# Fitting a minibinder to a strand edge of adenosylcobinamide kinase

This site on adenosylcobinamide kinase from Fretibacterium poses a mixed chemical problem. An exposed strand offers backbone hydrogen bonds and hydrophobic side chains, while several glutamates and an arginine lie around it. A binder has to cover the greasy part without stranding charged groups away from water or a partner.

The target sequence is: MHLIIGGRYSGKRAYALTLFPEGVQVLICDLAREQPEAVTEAGLAINLQEAVRTLLRRDTDATEFFTARLERLRHSVLVGDEVGSGVVPVDPFERLWRDETGFLYQMLAREAERVDRVWAGIPTRLKG

The starting minibinder, 81 residues long, is: SRKARILALARAVLRRGYRNMELAFYNSAGELQVVDQEESINSLFAELGASEDDEGAEEVELTEEDIRAFFKKLLEFVERQ

Folding the sequences together gives this model.
């Protein structure tokens, strides 16, 4: 499993797509548009932070959801926005979402074979 | 038949509700292309003279291997267009 994190508009999606060879077709799951259960059907999943939002609305623990699926995700590339910088949200749900996304990223980073951070289009290897 | 099985798999994928995914591949010019999954499946139906809702169509259970094999075939079809 390969985890890619970075700020909004950092070039994370473009970087993630370069990791697939020209002879390999890849299915992309956009977790801002698709139900989280689809994450195991795709070689590339983007907008991880939005899956946390969806799962919270269902009263489902996002870290547990992904932990149960780790074996099926072992060859996947997972991409998410960094959260927890900037103005602290007034909405209690948004605060919980930031915290829960952070917990998910800690677990995924621990389980991933490789972790990259993308800033201004420049990937930096953090793990692997 | 192979055609009938491809159509049955396409219908099963759409009925599973995963309609908002994208397919990424390199075209013959070496350019990275990203296309909508549901639109690509609808093009496959049109090419084969079929529809999602054809009466009497075979129903199939999807395995993970069936899904991966189907998308490989779908991408081969899209690349030929």
């Amino acid at each position: 499993m390969h985890l890619i994190i970075g700020g909004r508009y950092s070039g994370k999606r473009a970087y993630a797509l370069t990791l697939f060879p020209e002879g390999v077709q890849v299915l992309i799951c956009d977790l801002a548009r698709e139900q989280p259960e689809a994450v195991t059907e795709a070689g590339l999943a983007i907008n991880l932070q939005e899956a946390v939002r969806t799962l919270l609305r269902r009263d489902t623990d996002a870290t547990e959801f992904f932990t149960a699926r780790l074996e099926r995700l072992r060859h996947s590339v997972l991409v998410g926005d960094e959260v927890g910088s900037g103005v602290v949200p007034v909405d209690p749900f948004e605060r919980l979402w930031r915290d829960e996304t952070g917990f998910l990223y800690q677990m995924l980073a621990r389980e991933a074979e490789r972790v990259d951070r993308v800033w201004a289009g420049i990937p930096t290897r953090l793990k692997g | 038949s192979r055609k009938a099985r491809i159509l049955a798999l396409a219908r099963a994928v759409l009925r599973r509700g995963y309609r908002n995914m994208e397919l990424a591949f390199y075209n013959s010019a070496g350019e990275l292309q990203v296309v909508d999954q549901e639109e690509s499946i609808n093009s496959l139906f049109a090419e084969l003279g079929a529809s999602e809702d054809d009466e009497g169509a075979e129903e199939v259970e999807l395995t993970e291997e069936d899904i991966r094999a189907f998308f490989k075939k779908l991408l081969e079809f899209v690349e030929r267009q």

All structures and binding effects described here are inferred by computation, and none has been measured.

In the starting design, the binder's first strand pairs with the target's, with backbone hydrogen bonds from binder Glu22 and Ala24 to target Ile28 and Val26, respectively. The preceding binder loop lies along the target from Arg33 to Glu41, and the binder's third helix rests on target Gln25 and Leu27. Every edit is made in the binder, and each trial is compared with the best design so far, called the reference.

## The first strand and its approach loop

Met21Phe leaves predicted binding about the same. The methionine, at the end of the loop, rests on target Leu27 and Cys29. Phenylalanine keeps those contacts and also reaches target Ile28, Glu34, Ala38 and Glu41. There appears to be room for a larger hydrophobic group, but the wider contact brings no clear benefit, so methionine stays.

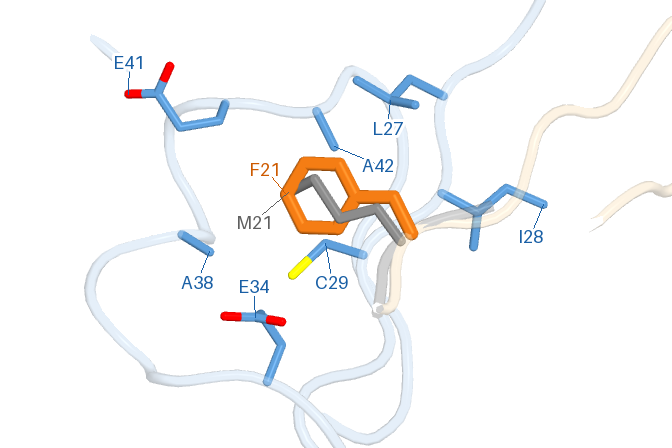
Met21Phe is shown with the old side chain in gray, the new one in orange, and target residues including Leu27, Cys29 and Ala38 in blue. In every panel, a dashed line is a polar contact in that particular model; a bond that most other predictions lack is treated as absent in the text.

Glu22Gln is predicted to bind more weakly. Besides pairing with and lying against target Ile28, this strand glutamate forms a salt bridge with target Arg13. Glutamine has nearly the same shape but no charge, and the model cannot place the variant reliably. Loss of the charge pair is the likely cause.

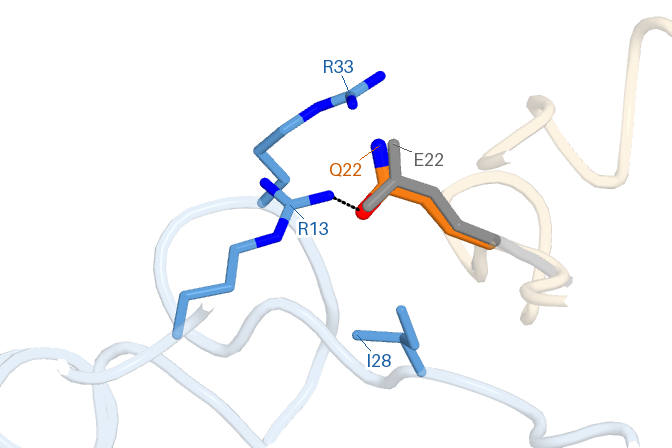
Glu22Gln is shown with target Arg13, Ile28 and Arg33.

Arg19Lys is computed to be unfavorable. In the reference, this loop residue hydrogen-bonds to target Glu34 through its backbone, whereas the variant has no dependable bound arrangement. Lysine preserves both the backbone and the positive charge, so the contacts do not explain the result.

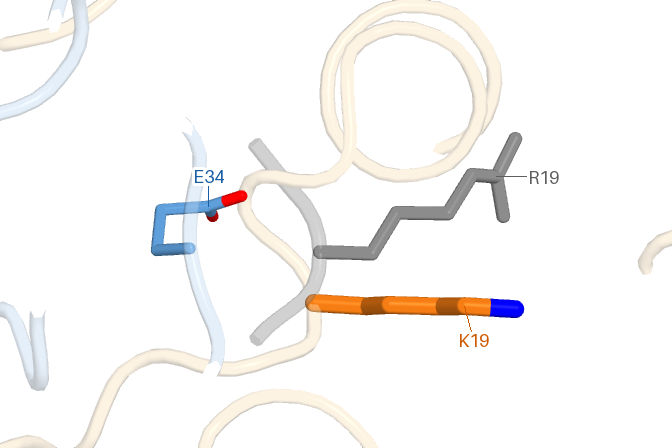
Arg19Lys appears beside target Glu34.

## The third helix

With Phe71Ile, the binder is predicted to bind more tightly. The phenylalanine on the third helix lies against target Leu27, while the isoleucine meets target Gln25 instead. Elsewhere, binder Asn20 gains contact with target Glu34. A smaller side chain may let the helix and loop settle differently in this setting. The Ile71 design becomes the reference.

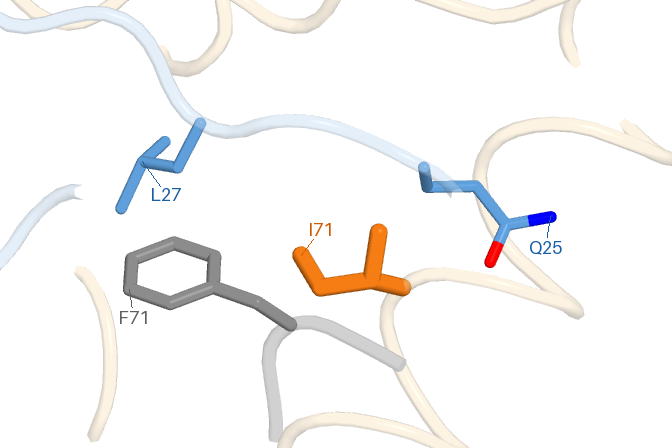
Phe71Ile is shown with target Gln25 and Leu27.

## The loop and the end of the first helix

Tyr18Ile makes the design less likely to bind, by the model. The loop tyrosine spreads across target Glu34, Glu37, Ala38 and Glu41, and with isoleucine the binder's placement becomes uncertain. A short, branched side chain cannot cover as much surface as the ring, and this reference may depend on that coverage.

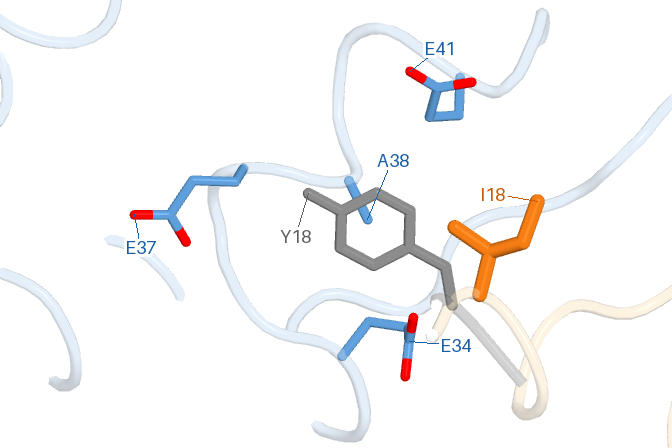
Tyr18Ile is drawn with target Glu34, Glu37, Ala38 and Glu41.

Met21Asn is predicted to bind far more weakly. Methionine now sits against target Leu27, Cys29 and Ala38, a largely nonpolar patch, and no convincing complex emerges with asparagine. Since phenylalanine is tolerated here, the probable trouble is a short, polar amide that covers the patch poorly and is costly to remove from water.

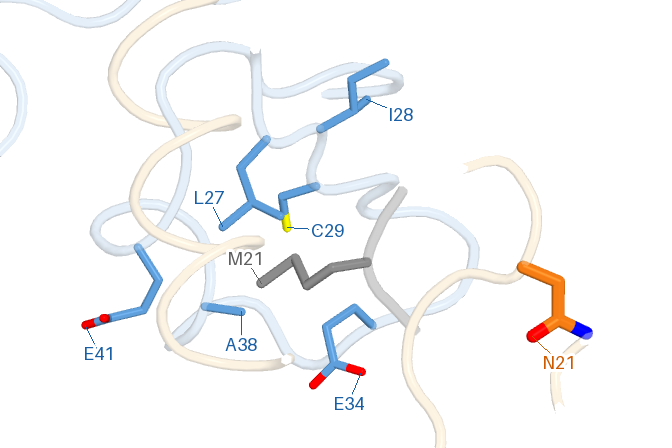
Met21Asn is laid onto the reference's pose, near target Leu27, Cys29 and Ala38.

Arg16Tyr is computed to be strongly unfavorable. The arginine reaches from the first helix to form a salt bridge with target Glu41. Tyrosine puts a rigid, neutral ring in place of that flexible cation, and the variant finds no well-defined position on the target. This suggests that the charge pair helps hold this side of the interface.

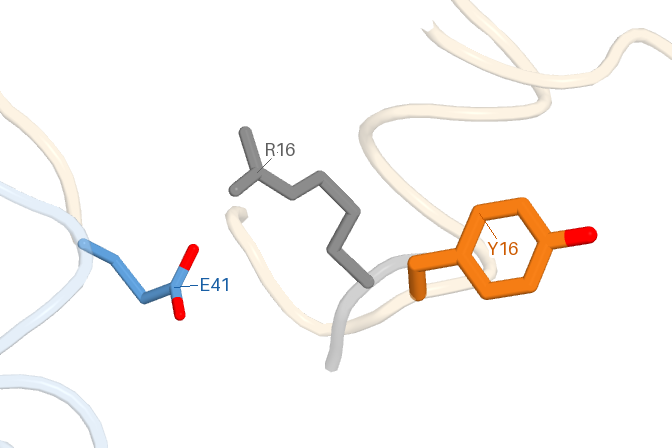
Arg16Tyr is superimposed on the reference's pose beside target Glu41.

Met21His and Ile71Phe together make binding much less likely, by the model. In the reference, Met21 covers target Leu27, Cys29 and Ala38, and Ile71 touches target Gln25. The variant's contacts cannot be assigned with confidence. Histidine may be too polar for the patch, but the second edit also undoes an earlier gain, so the blame cannot be divided.

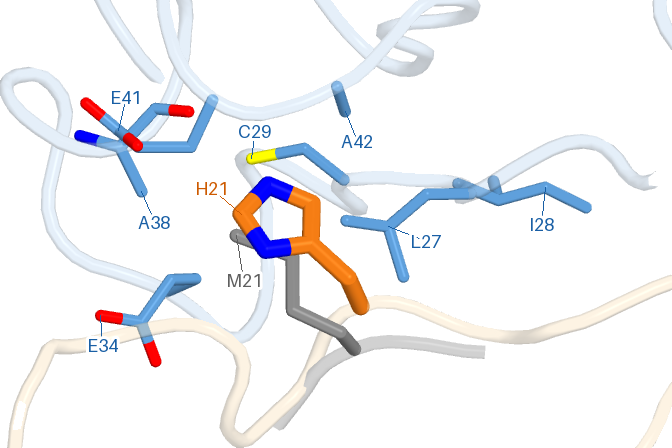
Met21His is overlaid on the reference's pose, with target residues including Leu27, Cys29 and Ala38.

## The two strands and their neighbors

Val34Gln is predicted to bind much more weakly. This valine on the second strand only grazes target Arg13 and Ile28, yet the glutamine variant cannot be placed reliably. Such light contacts hardly explain so large an effect. Valine favors strand conformations, so it may matter mainly by supporting the binder's own sheet.

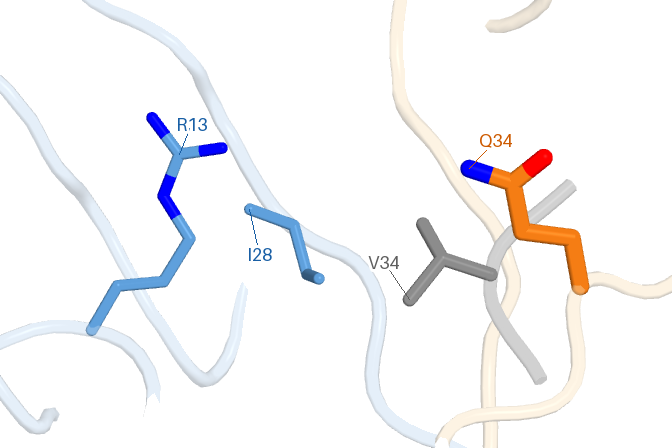
Val34Gln is shown with target Arg13 and Ile28.

For Leu23Gly, the computed effect is strongly unfavorable. The leucine lies against target Leu27, between the binder residues that pair with the target strand, and the model settles on no clear complex without it. Glycine removes the hydrophobic side chain and loosens the backbone, either of which could undermine the pairing.

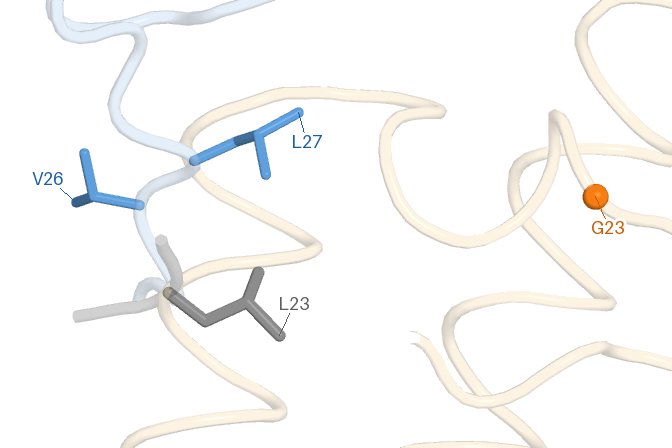
Leu23Gly is laid onto the reference's pose next to target Val26 and Leu27.

Combining Gly17Glu with Val34Ala leaves the design far less likely to bind, by the model. Loop residue Gly17 only brushes target Glu34, and Val34 is just as lightly engaged with target Arg13 and Ile28. The variant's binding geometry is unresolved. Glutamate could restrict the loop or be repelled by the acidic surface, and alanine could weaken the sheet, but neither edit is tested alone.

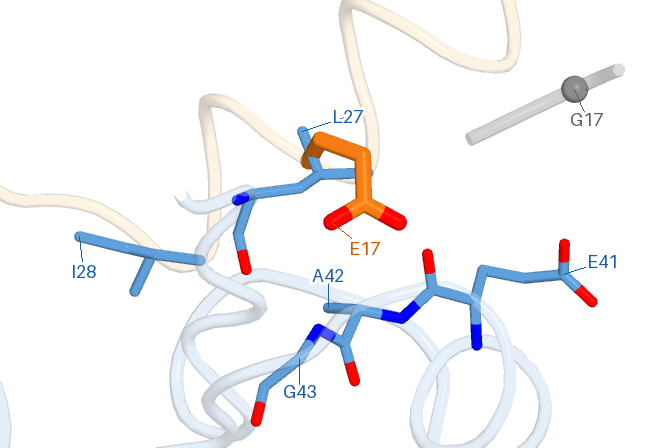
Gly17Glu is superimposed on the reference's pose, with target residues including Leu27, Glu41 and Ala42.

The pair Arg16Lys and Leu23Phe is predicted to bind more weakly. Lysine loses the arginine's salt bridge to target Glu41 and makes only a glancing contact with target Gln35, while phenylalanine keeps the leucine's contact with target Leu27. The lost bridge is a plausible cause, given lysine's shorter reach, though the bulkier ring could also contribute.

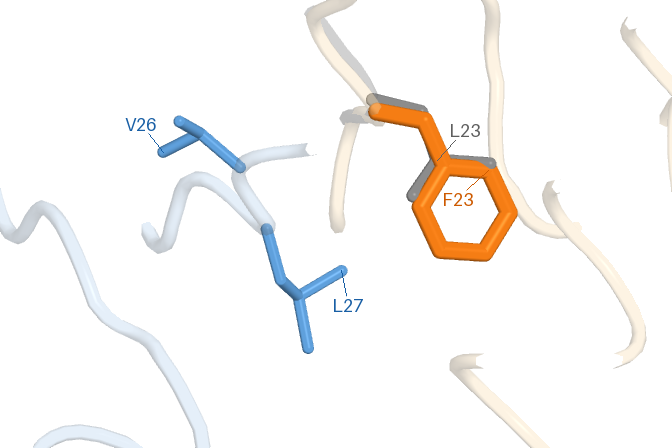
Leu23Phe is drawn with target Val26 and Leu27.

Met21Arg is computed to be highly unfavorable. Methionine's fit against target Leu27, Cys29 and Ala38 gives way to a complex too uncertain to interpret. Arginine has ample length but ends in a charge. Taken with the asparagine and phenylalanine results, this points to a need for nonpolar character, even with target glutamates close by.

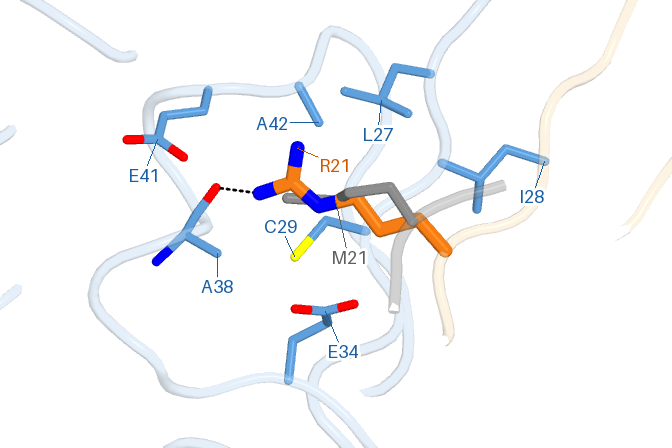
Met21Arg is shown among target Leu27, Cys29, Glu34, Ala38 and Glu41.

## The helix and loop flanking the paired strands

Leu75Ala is predicted to bind far more tightly. The leucine on the third helix presses against target Gln25, which alanine scarcely reaches. Meanwhile, binder Phe25 gains contact with target Gln25, and binder Met21 extends to target Glu41 and Ala42. The leucine may have been holding the surfaces apart, so that trimming it lets other residues approach. Ala75 joins Ile71 in the new reference.

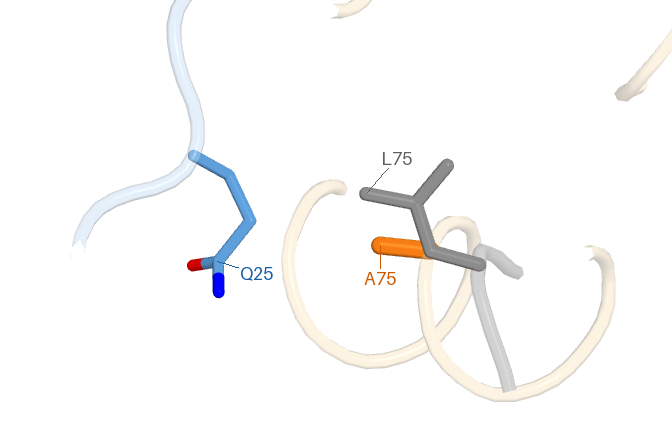
Leu75Ala appears beside target Gln25.

Tyr18Leu with Tyr26Arg is computed to be roughly neutral. Tyr18 spans target Glu34, Gln35, Glu37, Ala38 and Glu41, of which leucine retains only Glu41. Binder Asn20 also loses its hydrogen bond and packing with target Arg33. On the first strand, Arg26 lies against the target's Glu22 as the tyrosine does. Either the lost loop contacts are dispensable here or the edits offset each other, and neither edit is carried forward.

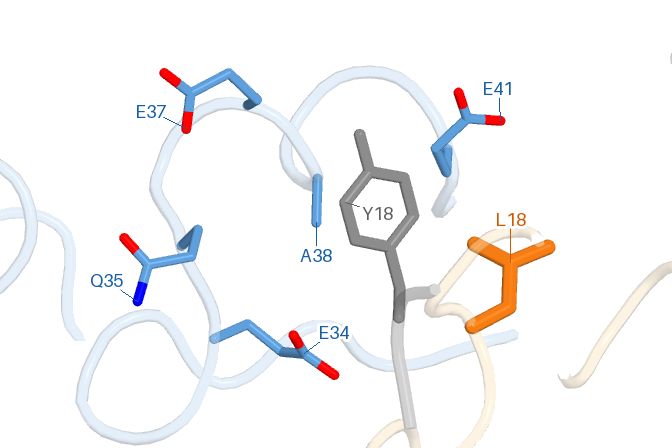
Tyr18Leu is shown with target Glu34, Gln35, Glu37, Ala38 and Glu41.

Ile67Lys and Ile71Phe together make the design more likely to bind, by the model. Ile67, on the third helix, has no lasting contact with the target, whereas lysine forms a salt bridge with target Glu41 and a hydrogen bond to its backbone. Position 71 goes from touching target Gln25 and Leu27 to touching Leu27 alone. Binder Met21 loses contact with target Glu41, and binder Leu32 with target Leu17.

The lysine's polar bonds are an attractive explanation, but phenylalanine might also fit better now that nearby position 75 is small. The trial does not separate these possibilities, and both edits enter the reference.

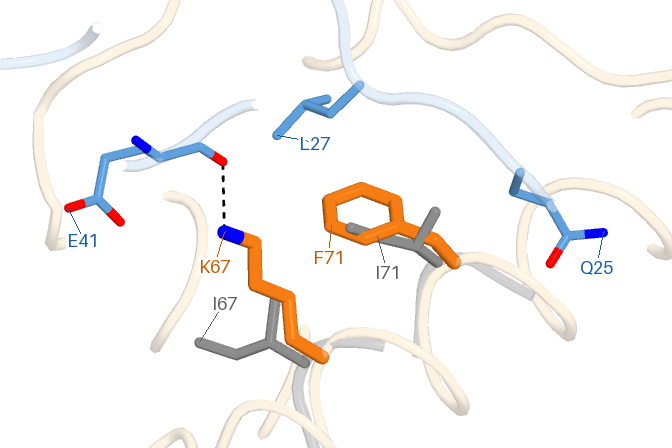
Ile67Lys and Ile71Phe are drawn with target Gln25, Leu27 and Glu41.

## Around target Leu27 and Ile28

Glu22Pro is predicted to bind far more weakly. Proline lies against target Ile28 and keeps a backbone hydrogen bond with it, presumably through its carbonyl, but the salt bridge to target Arg13 is gone. Binder Tyr18 also leaves target Glu34 and Glu37, and binder Arg19 loses its bond to target Glu34, although binder Leu32 regains target Leu17. As with glutamine, the missing charge probably hurts, and proline's constrained backbone may add to the cost by shifting the loop.

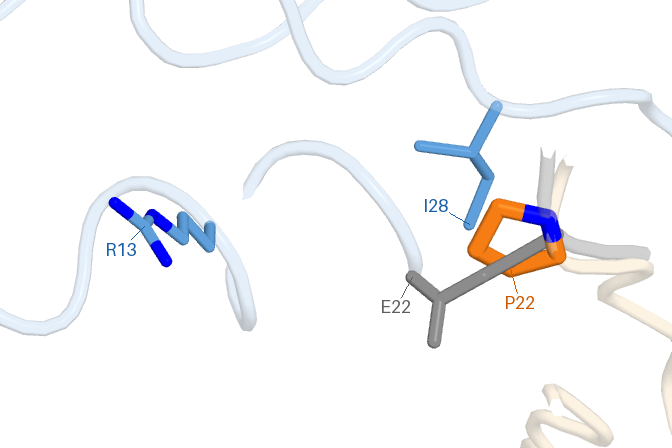
Glu22Pro is shown with target Arg13 and Ile28.

Tyr18Ile, made on the current reference, leaves predicted binding essentially unchanged. Of the tyrosine's contacts with target Glu34, Glu37, Ala38 and Glu41, only the last survives. Binder Arg19 and Asn20 lose their hydrogen bonds to target Glu34 and Arg33, and Asn20 no longer rests on that glutamate. Binder Met21 and Leu32 pick up target Ile28 and Leu17, respectively, while binder Glu64 comes near the like-charged target Glu41.

The same edit is computed to be unfavorable on the earlier reference, so the intervening changes to the third helix seem to make the binder less dependent on this loop. Tyrosine is retained.

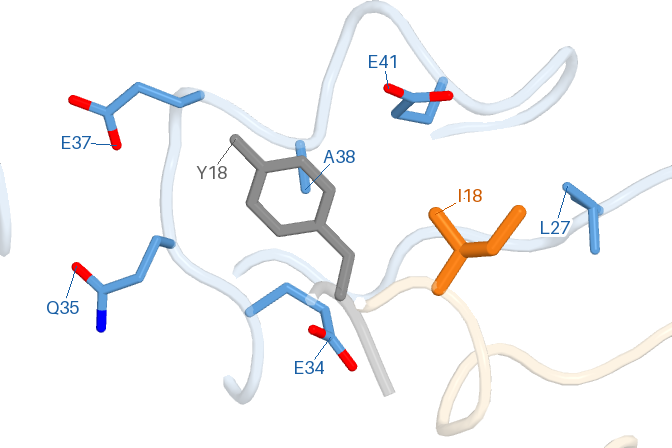
Tyr18Ile is shown with target residues including Glu34, Glu37, Ala38 and Glu41.

Gln37Val is computed to be favorable. The glutamine on the second helix rests on target Leu27, which valine only skims. Binder Tyr18 leaves target Glu34, Glu37 and Ala38 to lie against target Leu27 and hydrogen-bond with target Glu41, and binder Met21 gains target Ile28. Replacing a polar side chain with a smaller, nonpolar one may free this hydrophobic surface for better partners. Val37 is kept.

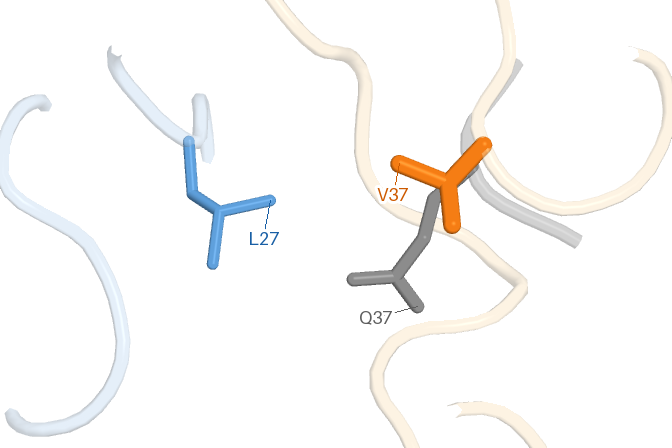
Gln37Val appears beside target Leu27.

## The whole interface

The best design overall differs from the start by Gln37Val, Ile67Lys and Leu75Ala, with position 71 back at phenylalanine. It is predicted to bind far more tightly than the starting design, and its interface is modelled with confidence.

Its sequence is: SRKARILALARAVLRRGYRNMELAFYNSAGELQVVDVEESINSLFAELGASEDDEGAEEVELTEEDKRAFFKKLAEFVERQ

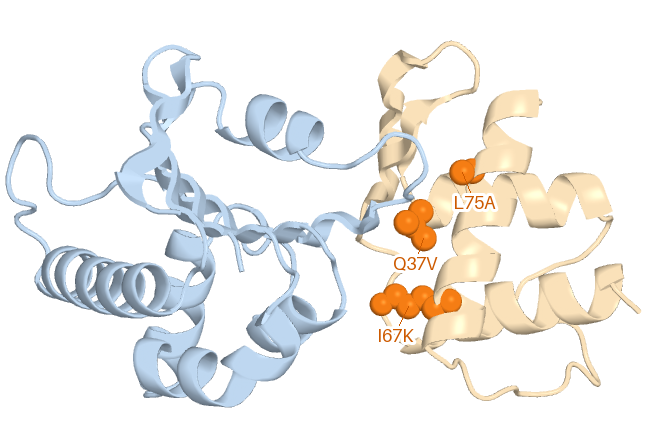
The whole final complex is shown with the target in pale blue, the binder in pale orange, and the side chains that differ from the start as orange spheres.

The predictions favor a binder that pairs its strand with target Val26 and Ile28 and surrounds target Leu27 with hydrophobic groups. Binder positions 22 and 24 supply the backbone bonds, while Tyr18, Met21 and Phe71 cover that leucine. Position 21 does best with a sizable nonpolar side chain, either methionine or phenylalanine. Leu23, which ends up against target Gln25, and Val34 are worth keeping, perhaps partly for the sheet's sake. Position 18 tolerates an aliphatic residue in the designs that carry Ala75.

Around that center, the predictions favor matched charges: glutamate at binder position 22 for target Arg13, and arginine at 16 for target Glu41. Lysine at 67 engages the same target glutamate, though it is tested only together with Phe71. Small side chains are preferred at binder positions 37 and 75, where less direct contact comes with new contacts elsewhere.

The changes to avoid, by the model, are polar or charged residues at binder position 21, loss of the acid at 22 or the arginine at 16, lysine at 19, glycine at 23, glutamine at 34, and the bulk of a leucine at 75 against target Gln25.